Side-chain changes in a minibinder against a Nomurabacteria cytochrome

A tyrosine on a target loop, surrounded by side chains from the binder, is the most distinctive residue of this site. The target is a protein annotated as a cytochrome from Candidatus Nomurabacteria, possibly a single domain of it. The 84-residue binder lays three strands across one part of the site and helices across the other. All structures and outcomes here come from a predictive model and its scoring of the interface, and none has been checked by experiment.

Target sequence: MRKTLTIGVMGPGANATEQEILLAEKVGKIIARKGHYVLTGGSNTGVMNAALKGAKSYDSKTGTIAILSHNGEIEKTSPYADVCIPTGMGEGRNYMNIRSCDIIIFCCNNLYKSAGTFSEFAFTIKHRKPVIFLHQKDDPNNKFRKIWEQLLTSICEEDQHEDQIIADNIQDLDKYLDIIIEKISNIHT

Starting binder sequence: GKRLILPLGKAGYIDVLLDPDGQVKSFKVVFDKKERTTTKLTEKQKNVIRAAMKIVEEAYEKGTVSKENYEKHKKAYDEVFKNN

Backbone model:
């Protein structure tokens, strides 16, 4: 029996670009198609909203999870979250986002637009989470591919992790996600 | 109803009680504070995070990042290093 995983999609809220939003919707749809939960911080904007929307657009039965920084105010909360956990922890929620997921997907072109996404990046590194860094090569100011490459180089020198991958497009993300899911499912089956 | 358990690694878990519609009836966050504070950054991990923060600092110096956003980043950066 295959275990349902919790897969987090991290990226900016209010400062997300249209491209990041569209990409996050596709990521959410892919996760739902594979039969896994989509988790975000649950804001009603940006990547956090788009990933949940994408999951629900595929199948209304797909489980979506929001770990909210606030106390559950409807006007701040994505309408696409099935399970809303209103922690009220503010920025402390970002740690929960990372530790609660089996796999993390970053859907952002830079880390300076959102301190929350930066925090989640740092916790992902600290706790050695399985991760796909999805980025768009078309952004002329995209410096974060070099950072992702530095992460992978550092990890490979100490630990060989096939589950920490850069995806340059959605098709590669789809394939890499299958690889990581299979690895985790074989350990937990 | 049903339960959803979100493990936080060895640091604890989030225990969520759901009604039949999937709405949250209650939840509980359980922390083992000792496990939360035992994970340390390696020097290589520190260097990656420092490189990321340097990019934020450069964006701030160029005016791409507001002072308020920069200060939030600095706080997030300091928090990750706090237990090292």
């Amino acid at each position: 029996m295959r275990k349902t995983l919790t897969i987090g999609v991290m990226g900016p809220g209010a400062n997300a670009t249209e491209q990041e939003i569209l990409l996050a919707e596709k990521v959410g749809k892919i996760i739902a198609r594979k039969g896994h939960y989509v988790l975000t911080g649950g804001s009603n904007t940006g990547v956090m909203n788009a990933a949940l929307k994408g999951a629900k657009s595929y199948d209304s039965k797909t489980g979506t999870i929001a770990i909210l920084s606030h106390n559950g105010e409807i006007e701040k909360t994505s309408p696409y979250a099935d399970v809303c956990i209103p922690t009220g922890m503010g920025e402390g929620r970002n740690y929960m986002n990372i530790r609660s997921c089996d796999i993390i997907i970053f859907c952002c072109n830079n880390l300076y637009k959102s301190a929350g996404t930066f925090s989640e990046f740092a916790f992902t590194i600290k706790h050695r989470k399985p991760v796909i860094f999805l980025h768009q090569k078309d952004d002329p100011n995209n410096k974060f591919r070099k950072i992702w490459e530095q992460l992978l180089t550092s990890i490979c020198e100490e630990d060989q992790h096939e589950d920490q991958i850069i995806a340059d497009n959605i098709q590669d993300l789809d394939k890499y996600l299958d690889i990581i899911i299979e690895k985790i499912s074989n350990i937990h089956t | 109803g049903k339960r959803l358990i979100l493990p936080l690694g060895k640091a604890g878990y989030i225990d969520v009680l759901l009604d039949p519609d999937g709405q949250v009836k209650s939840f509980k966050v359980v922390f083992d504070k000792k496990e939360r504070t035992t994970t340390k950054l390696t020097e290589k991990q520190k260097n990656v995070i420092r490189a990321a923060m340097k990019i934020v600092e450069e964006a701030y110096e160029k005016g791409t990042v507001s002072k308020e956003n920069y200060e939030k980043h600095k706080k997030a950066y300091d928090e990750v290093f706090k237990n090292n």

Every change is made in the binder, and each mutant is built from and compared with the best design so far.

The first mutant has lysine in place of Gln23 and isoleucine in place of Val65, both in loops. Gln23 has no steady contact, while Val65 rests on the target's loop tyrosine, Tyr112. Predicted affinity rises, and both changes are kept. Ile65 stays on Tyr112, Lys23 just reaches target Asp82, and binder Asn69 gains a hydrogen bond to the backbone of target Lys113. Fuller cover of the ring or attraction to the aspartate could be responsible.

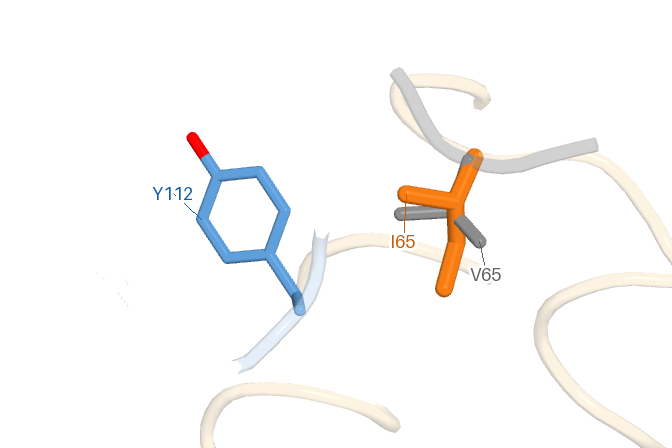
Isoleucine in place of Val65 beside target Tyr112, with the old side chain gray, the new one orange and target residues blue. The close-ups each come from a single predicted structure, whose polar contacts are dashed; the text counts only contacts that most of the models share.

Threonine is next put in place of both Val24, a loop residue against target Val83 and Cys84, and Phe27, which lies in the third strand over target Ile85, Pro86 and Thr87. The pair is predicted to stabilize the complex and is carried forward. Thr24 hydrogen-bonds to the backbone of target Asp82 and Cys84, and Thr27 touches only Ile85. Contacts shift throughout the binder's strands, suggesting that the sheet settles differently against the target.

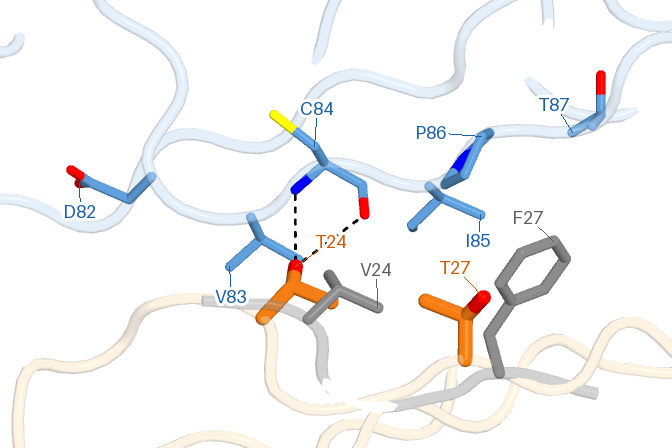
Threonine in place of Phe27 and Val24, with target residues Asp82 through Thr87.

Aspartate in place of Glu79 shortens a side chain in the third helix that only grazes target Phe123. The score is about level, and the change is not adopted. Asp79 keeps the charge and the marginal contact, so the interface probably differs little.

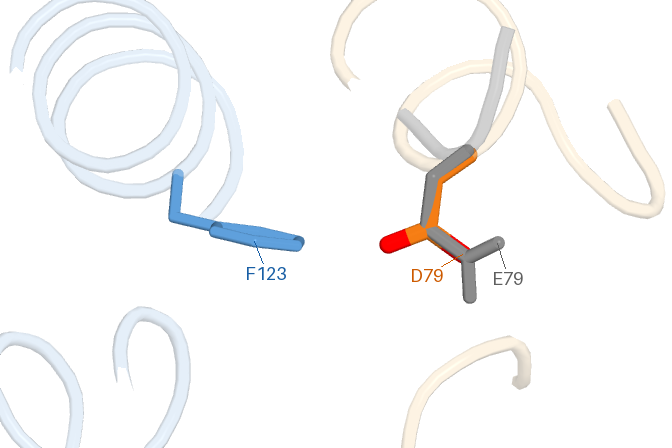
Aspartate in place of Glu79, near target Phe123.

Another mutant combines tryptophan in place of Ile65, on target Tyr112, with leucine in place of Lys72, a third-helix residue just within reach of target Glu91 and Ala115. It is far inferior by the score and is discarded. The model finds no reliable binding arrangement. The indole may be too bulky beside Tyr112, or the loss of a positive charge near Glu91 may matter.

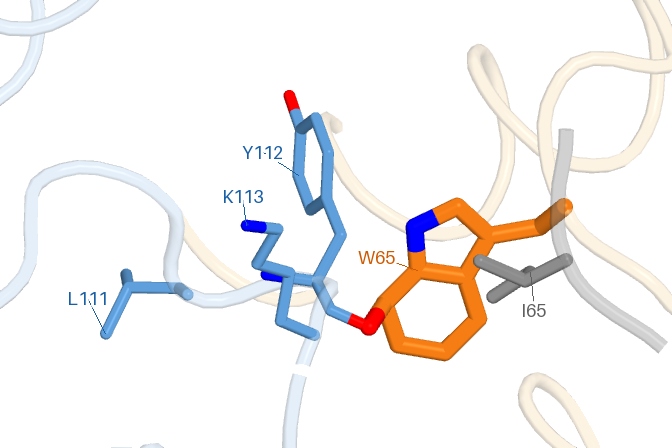
Tryptophan in place of Ile65, with target Leu111, Tyr112 and Lys113.

Gln45, in the second helix, lies against target Ile125 and hydrogen-bonds to its backbone. With glutamate in place of Gln45, predicted affinity holds steady, and glutamine stays. Glu45 still touches Ile125 but trades the backbone bond for a salt bridge to target Arg128 and a hydrogen bond to target His161. The gains and the loss plausibly cancel.

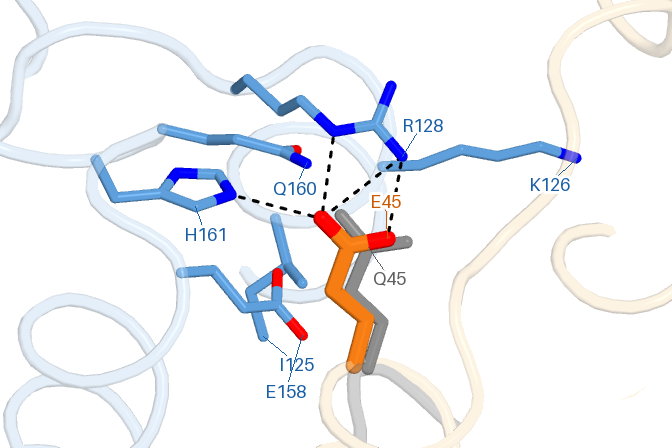
Glutamate in place of Gln45, with target Ile125, Lys126, Arg128 and His161 among the residues drawn.

Valine in place of Thr24 restores the starting residue where threonine bonds to the backbone of target Asp82 and Cys84. The modelled complex is about as stable as before, and Thr24 is retained. Val24 leans on target Val83, while those hydrogen bonds and a salt bridge from binder Lys23 to Asp82 disappear. Because this mutant still carries Thr27, the earlier gain from the two threonines probably comes mainly from position 27.

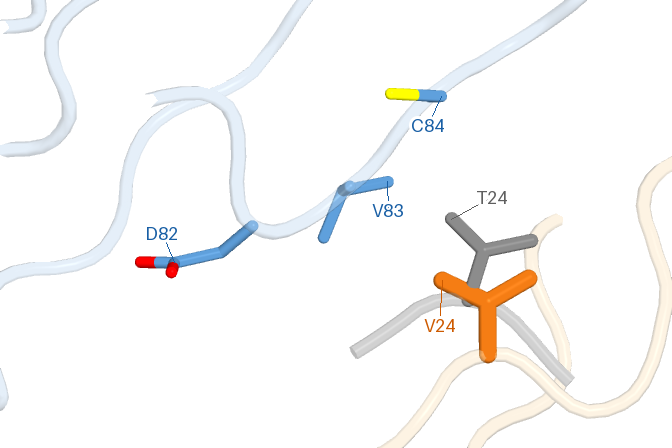
Valine in place of Thr24, with target Asp82, Val83 and Cys84.

Phenylalanine in place of Thr37 enlarges a first-helix residue that only brushes target Lys126. This mutant is superior by the score and becomes the best design so far. The ring also makes little contact with Lys126, so direct packing does not explain the result. Binder Val48 now meets target Ser154 and binder Glu79 settles on target Phe123, which may reflect a small repositioning of the helices.

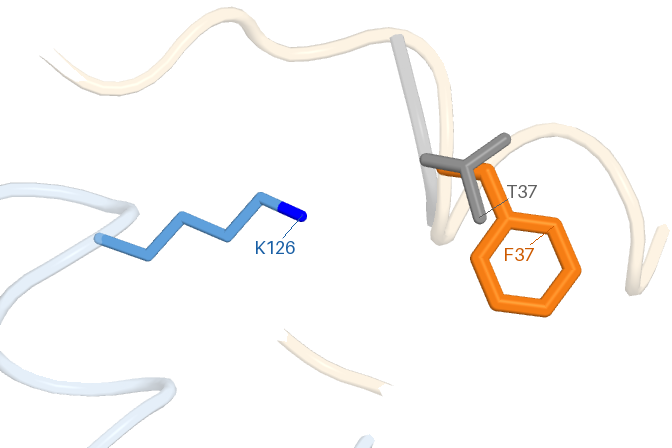
Phenylalanine in place of Thr37, near target Lys126.

Proline in place of Leu4 is paired with arginine in place of Ala76. Leu4, in the first strand, contacts target Tyr37 and Ile65, and Ala76, in the third helix, sits against target Ser119. Predicted affinity falls steeply, and neither change is kept. No dependable placement of the binder emerges. Proline lacks the amide hydrogen used in strand pairing, and arginine may not fit a space occupied by a methyl group, so either could be the cause.

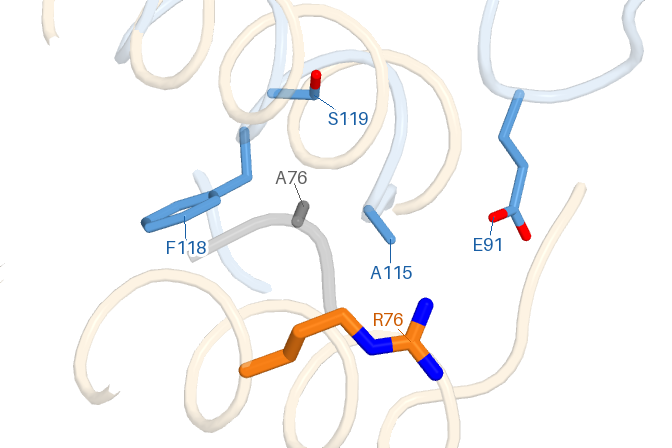
Arginine in place of Ala76, laid onto the earlier design's pose, with target Glu91, Ala115, Phe118 and Ser119.

Lys33 of the first helix rests against target Met89. Arginine in place of Lys33 leaves predicted affinity essentially unchanged and is not taken up. Arg33 makes only faint contact with Met89, which suggests that this packing contributes little.

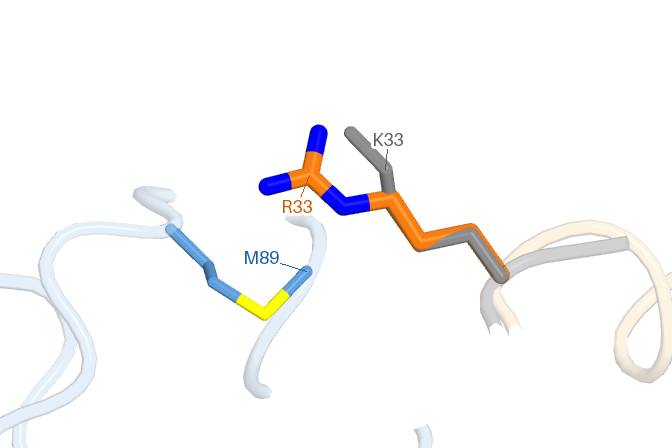
Arginine in place of Lys33, beside target Met89.

Tyrosine in place of Leu6 comes together with arginine in place of Ala52. Leu6, in the first strand, touches target Ile65 and Ser100, while Ala52, in the second helix, faces target Phe118, Phe121 and Leu151. The combination is predicted to destabilize the complex severely and is dropped. The model cannot dock it with confidence. A long, charged side chain seems poorly suited to that hydrophobic patch, although crowding by the tyrosine could also contribute.

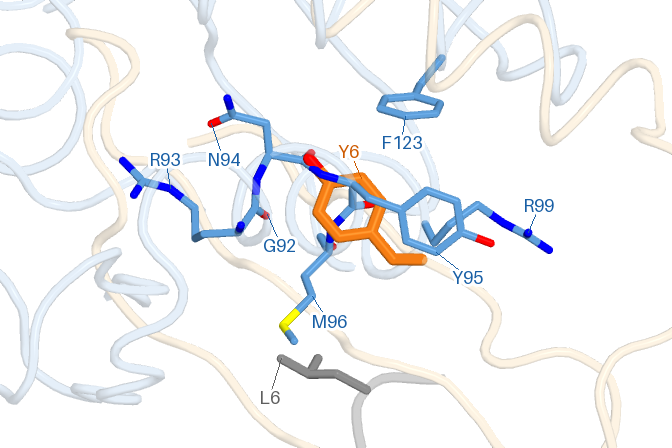
Tyrosine in place of Leu6, laid onto the earlier design's pose, with target Tyr95, Met96, Arg99 and Phe123 among the residues drawn.

Valine in place of Lys44 alters a second-helix residue in light contact with target Ser154 and Glu158. The score hardly moves, and lysine remains. Val44 nestles against target Ser154 and Ile155, and this packing may merely offset a lost attraction to Glu158.

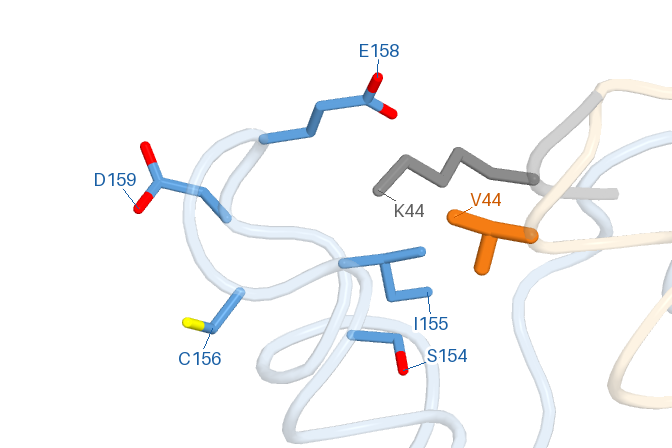
Valine in place of Lys44, with target Ser154, Ile155, Cys156, Glu158 and Asp159.

A further mutant carries valine in place of Leu6, which contacts target Ile65 and Ser100, and aspartate in place of Glu79, which now lies on target Phe123. Predicted affinity falls, and the pair is set aside. Val6 reaches Ser100 but not Ile65, and Asp79 only skims Phe123. Aspartate alone was neutral earlier, which points to the shorter residue at position 6, though Glu79 had less contact to lose in that design.

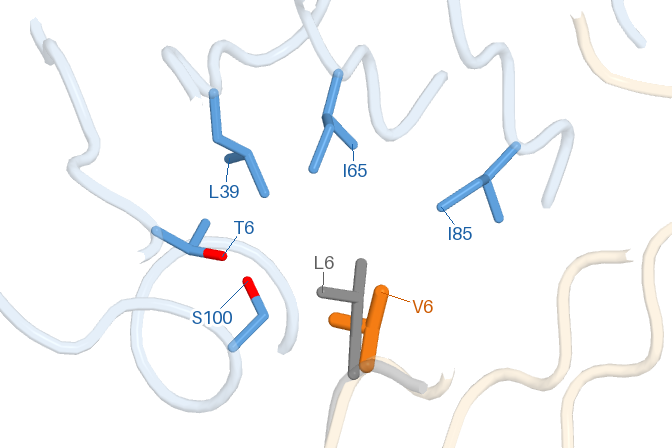
Valine in place of Leu6, with target Thr6, Leu39, Ile65, Ile85 and Ser100.

Phenylalanine in place of Thr39, a loop residue against target Lys126 and His127, is joined by arginine in place of Ile55, a second-helix residue against target Ile147. By the score the mutant is far inferior, so it goes no further. Both new residues keep the old partners, and Arg55 adds a hydrogen bond to target Gln150. However, binder Val48 loses target Ile125 and Ser154, and binder Ala52 loses target Phe121. One or both larger side chains may be prying the second helix from its hydrophobic seat.

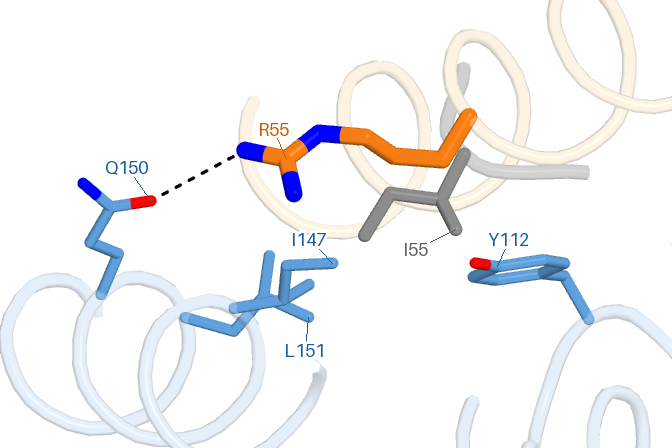
Arginine in place of Ile55, with target Tyr112, Ile147, Gln150 and Leu151.

Arginine in place of Ile14, which sits in the second strand on target Ile85, accompanies leucine in place of Lys72, again at the edge of target Glu91 and Ala115. Predicted affinity drops sharply, and both are left out. The binder's position becomes uncertain. Burying a charge on the target's nonpolar strands is a plausible cause, but Leu72 appears in two such mutants and never alone, so it remains equally suspect.

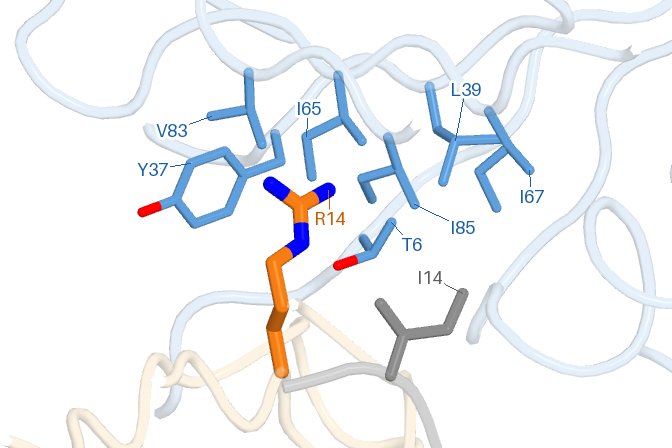
Arginine in place of Ile14, laid onto the earlier design's pose, with target Ile65, Ile67, Val83 and Ile85 among the residues drawn.

Tyrosine in place of Arg36 and phenylalanine in place of Gln45 add aromatic rings to the first and second helices. Arg36 contacts target Tyr95 and has a backbone hydrogen bond with target Lys126, while Gln45 engages target Ile125. The changes are predicted to destabilize the complex greatly and are not retained. Tyr36 keeps only Tyr95, and Phe45 lies on target Phe123 instead of Ile125. Binder Leu41 also loses target Lys126, and binder Ile49 loses Ile125, so the rings appear to disturb the fit along this target helix, with the share of each unknown.

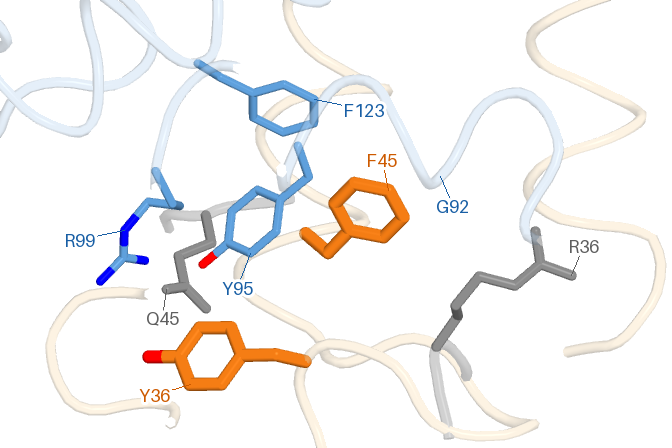
Phenylalanine in place of Gln45 and tyrosine in place of Arg36, with the old binder laid onto the new pose and target Gly92, Tyr95, Arg99 and Phe123.

Glutamate in place of Leu8 is tested with leucine in place of Ala76. Leu8, in the first strand, fits against target Met96, Arg99 and Ser100, and Ala76 against target Ser119. A large fall in predicted affinity follows, and the mutant is discarded. The model settles on no trustworthy complex. Glutamate may be costly to bury even near Arg99, and leucine, like arginine before it, may be too large for position 76.

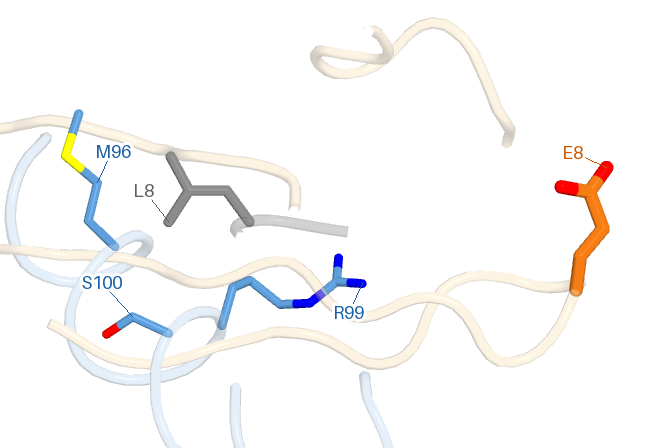
Glutamate in place of Leu8, laid onto the earlier design's pose, with target Met96, Arg99 and Ser100.

The best design overall carries Lys23, Thr24, Thr27, Phe37 and Ile65. Its predicted affinity is far above that of the start, and its interface is modelled with confidence.

Final binder sequence: GKRLILPLGKAGYIDVLLDPDGKTKSTKVVFDKKERFTTKLTEKQKNVIRAAMKIVEEAYEKGTISKENYEKHKKAYDEVFKNN

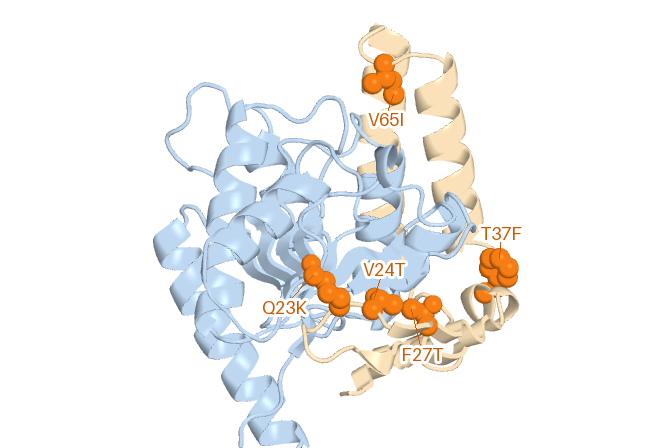
The final complex, with the target pale blue, the binder pale orange and the side chains that differ from the start as orange spheres.

For this target, the predictions favor a closely fitted, largely nonpolar interface. On the strand side, they favor leucine at binder positions 4, 6 and 8 and isoleucine at 14, covering target Tyr37, Ile65, Ile85 and Met96, with threonine rather than phenylalanine at 27. On the helical side, binder Val48, Ile49, Ala52, Met53, Ile55 and Val56 line the surface formed by target Phe118, Phe121, Ile125 and Ile147, while binder Ile65 and His73 help enclose target Tyr112. Phenylalanine is favored at 37, apparently indirectly. Binder positions 24, 33, 44, 45 and 79 each tolerate the single change tried, and extra polar bonds there bring no clear predicted gain.

The changes to avoid are known only from paired mutants, so each is provisional. The predictions disfavor charges at binder positions 8, 14, 52 and 55, proline at 4, a shorter or bulkier residue at 6, growth beyond alanine at 76, leucine at 72, and aromatic rings at 36, 39, 45 and 65.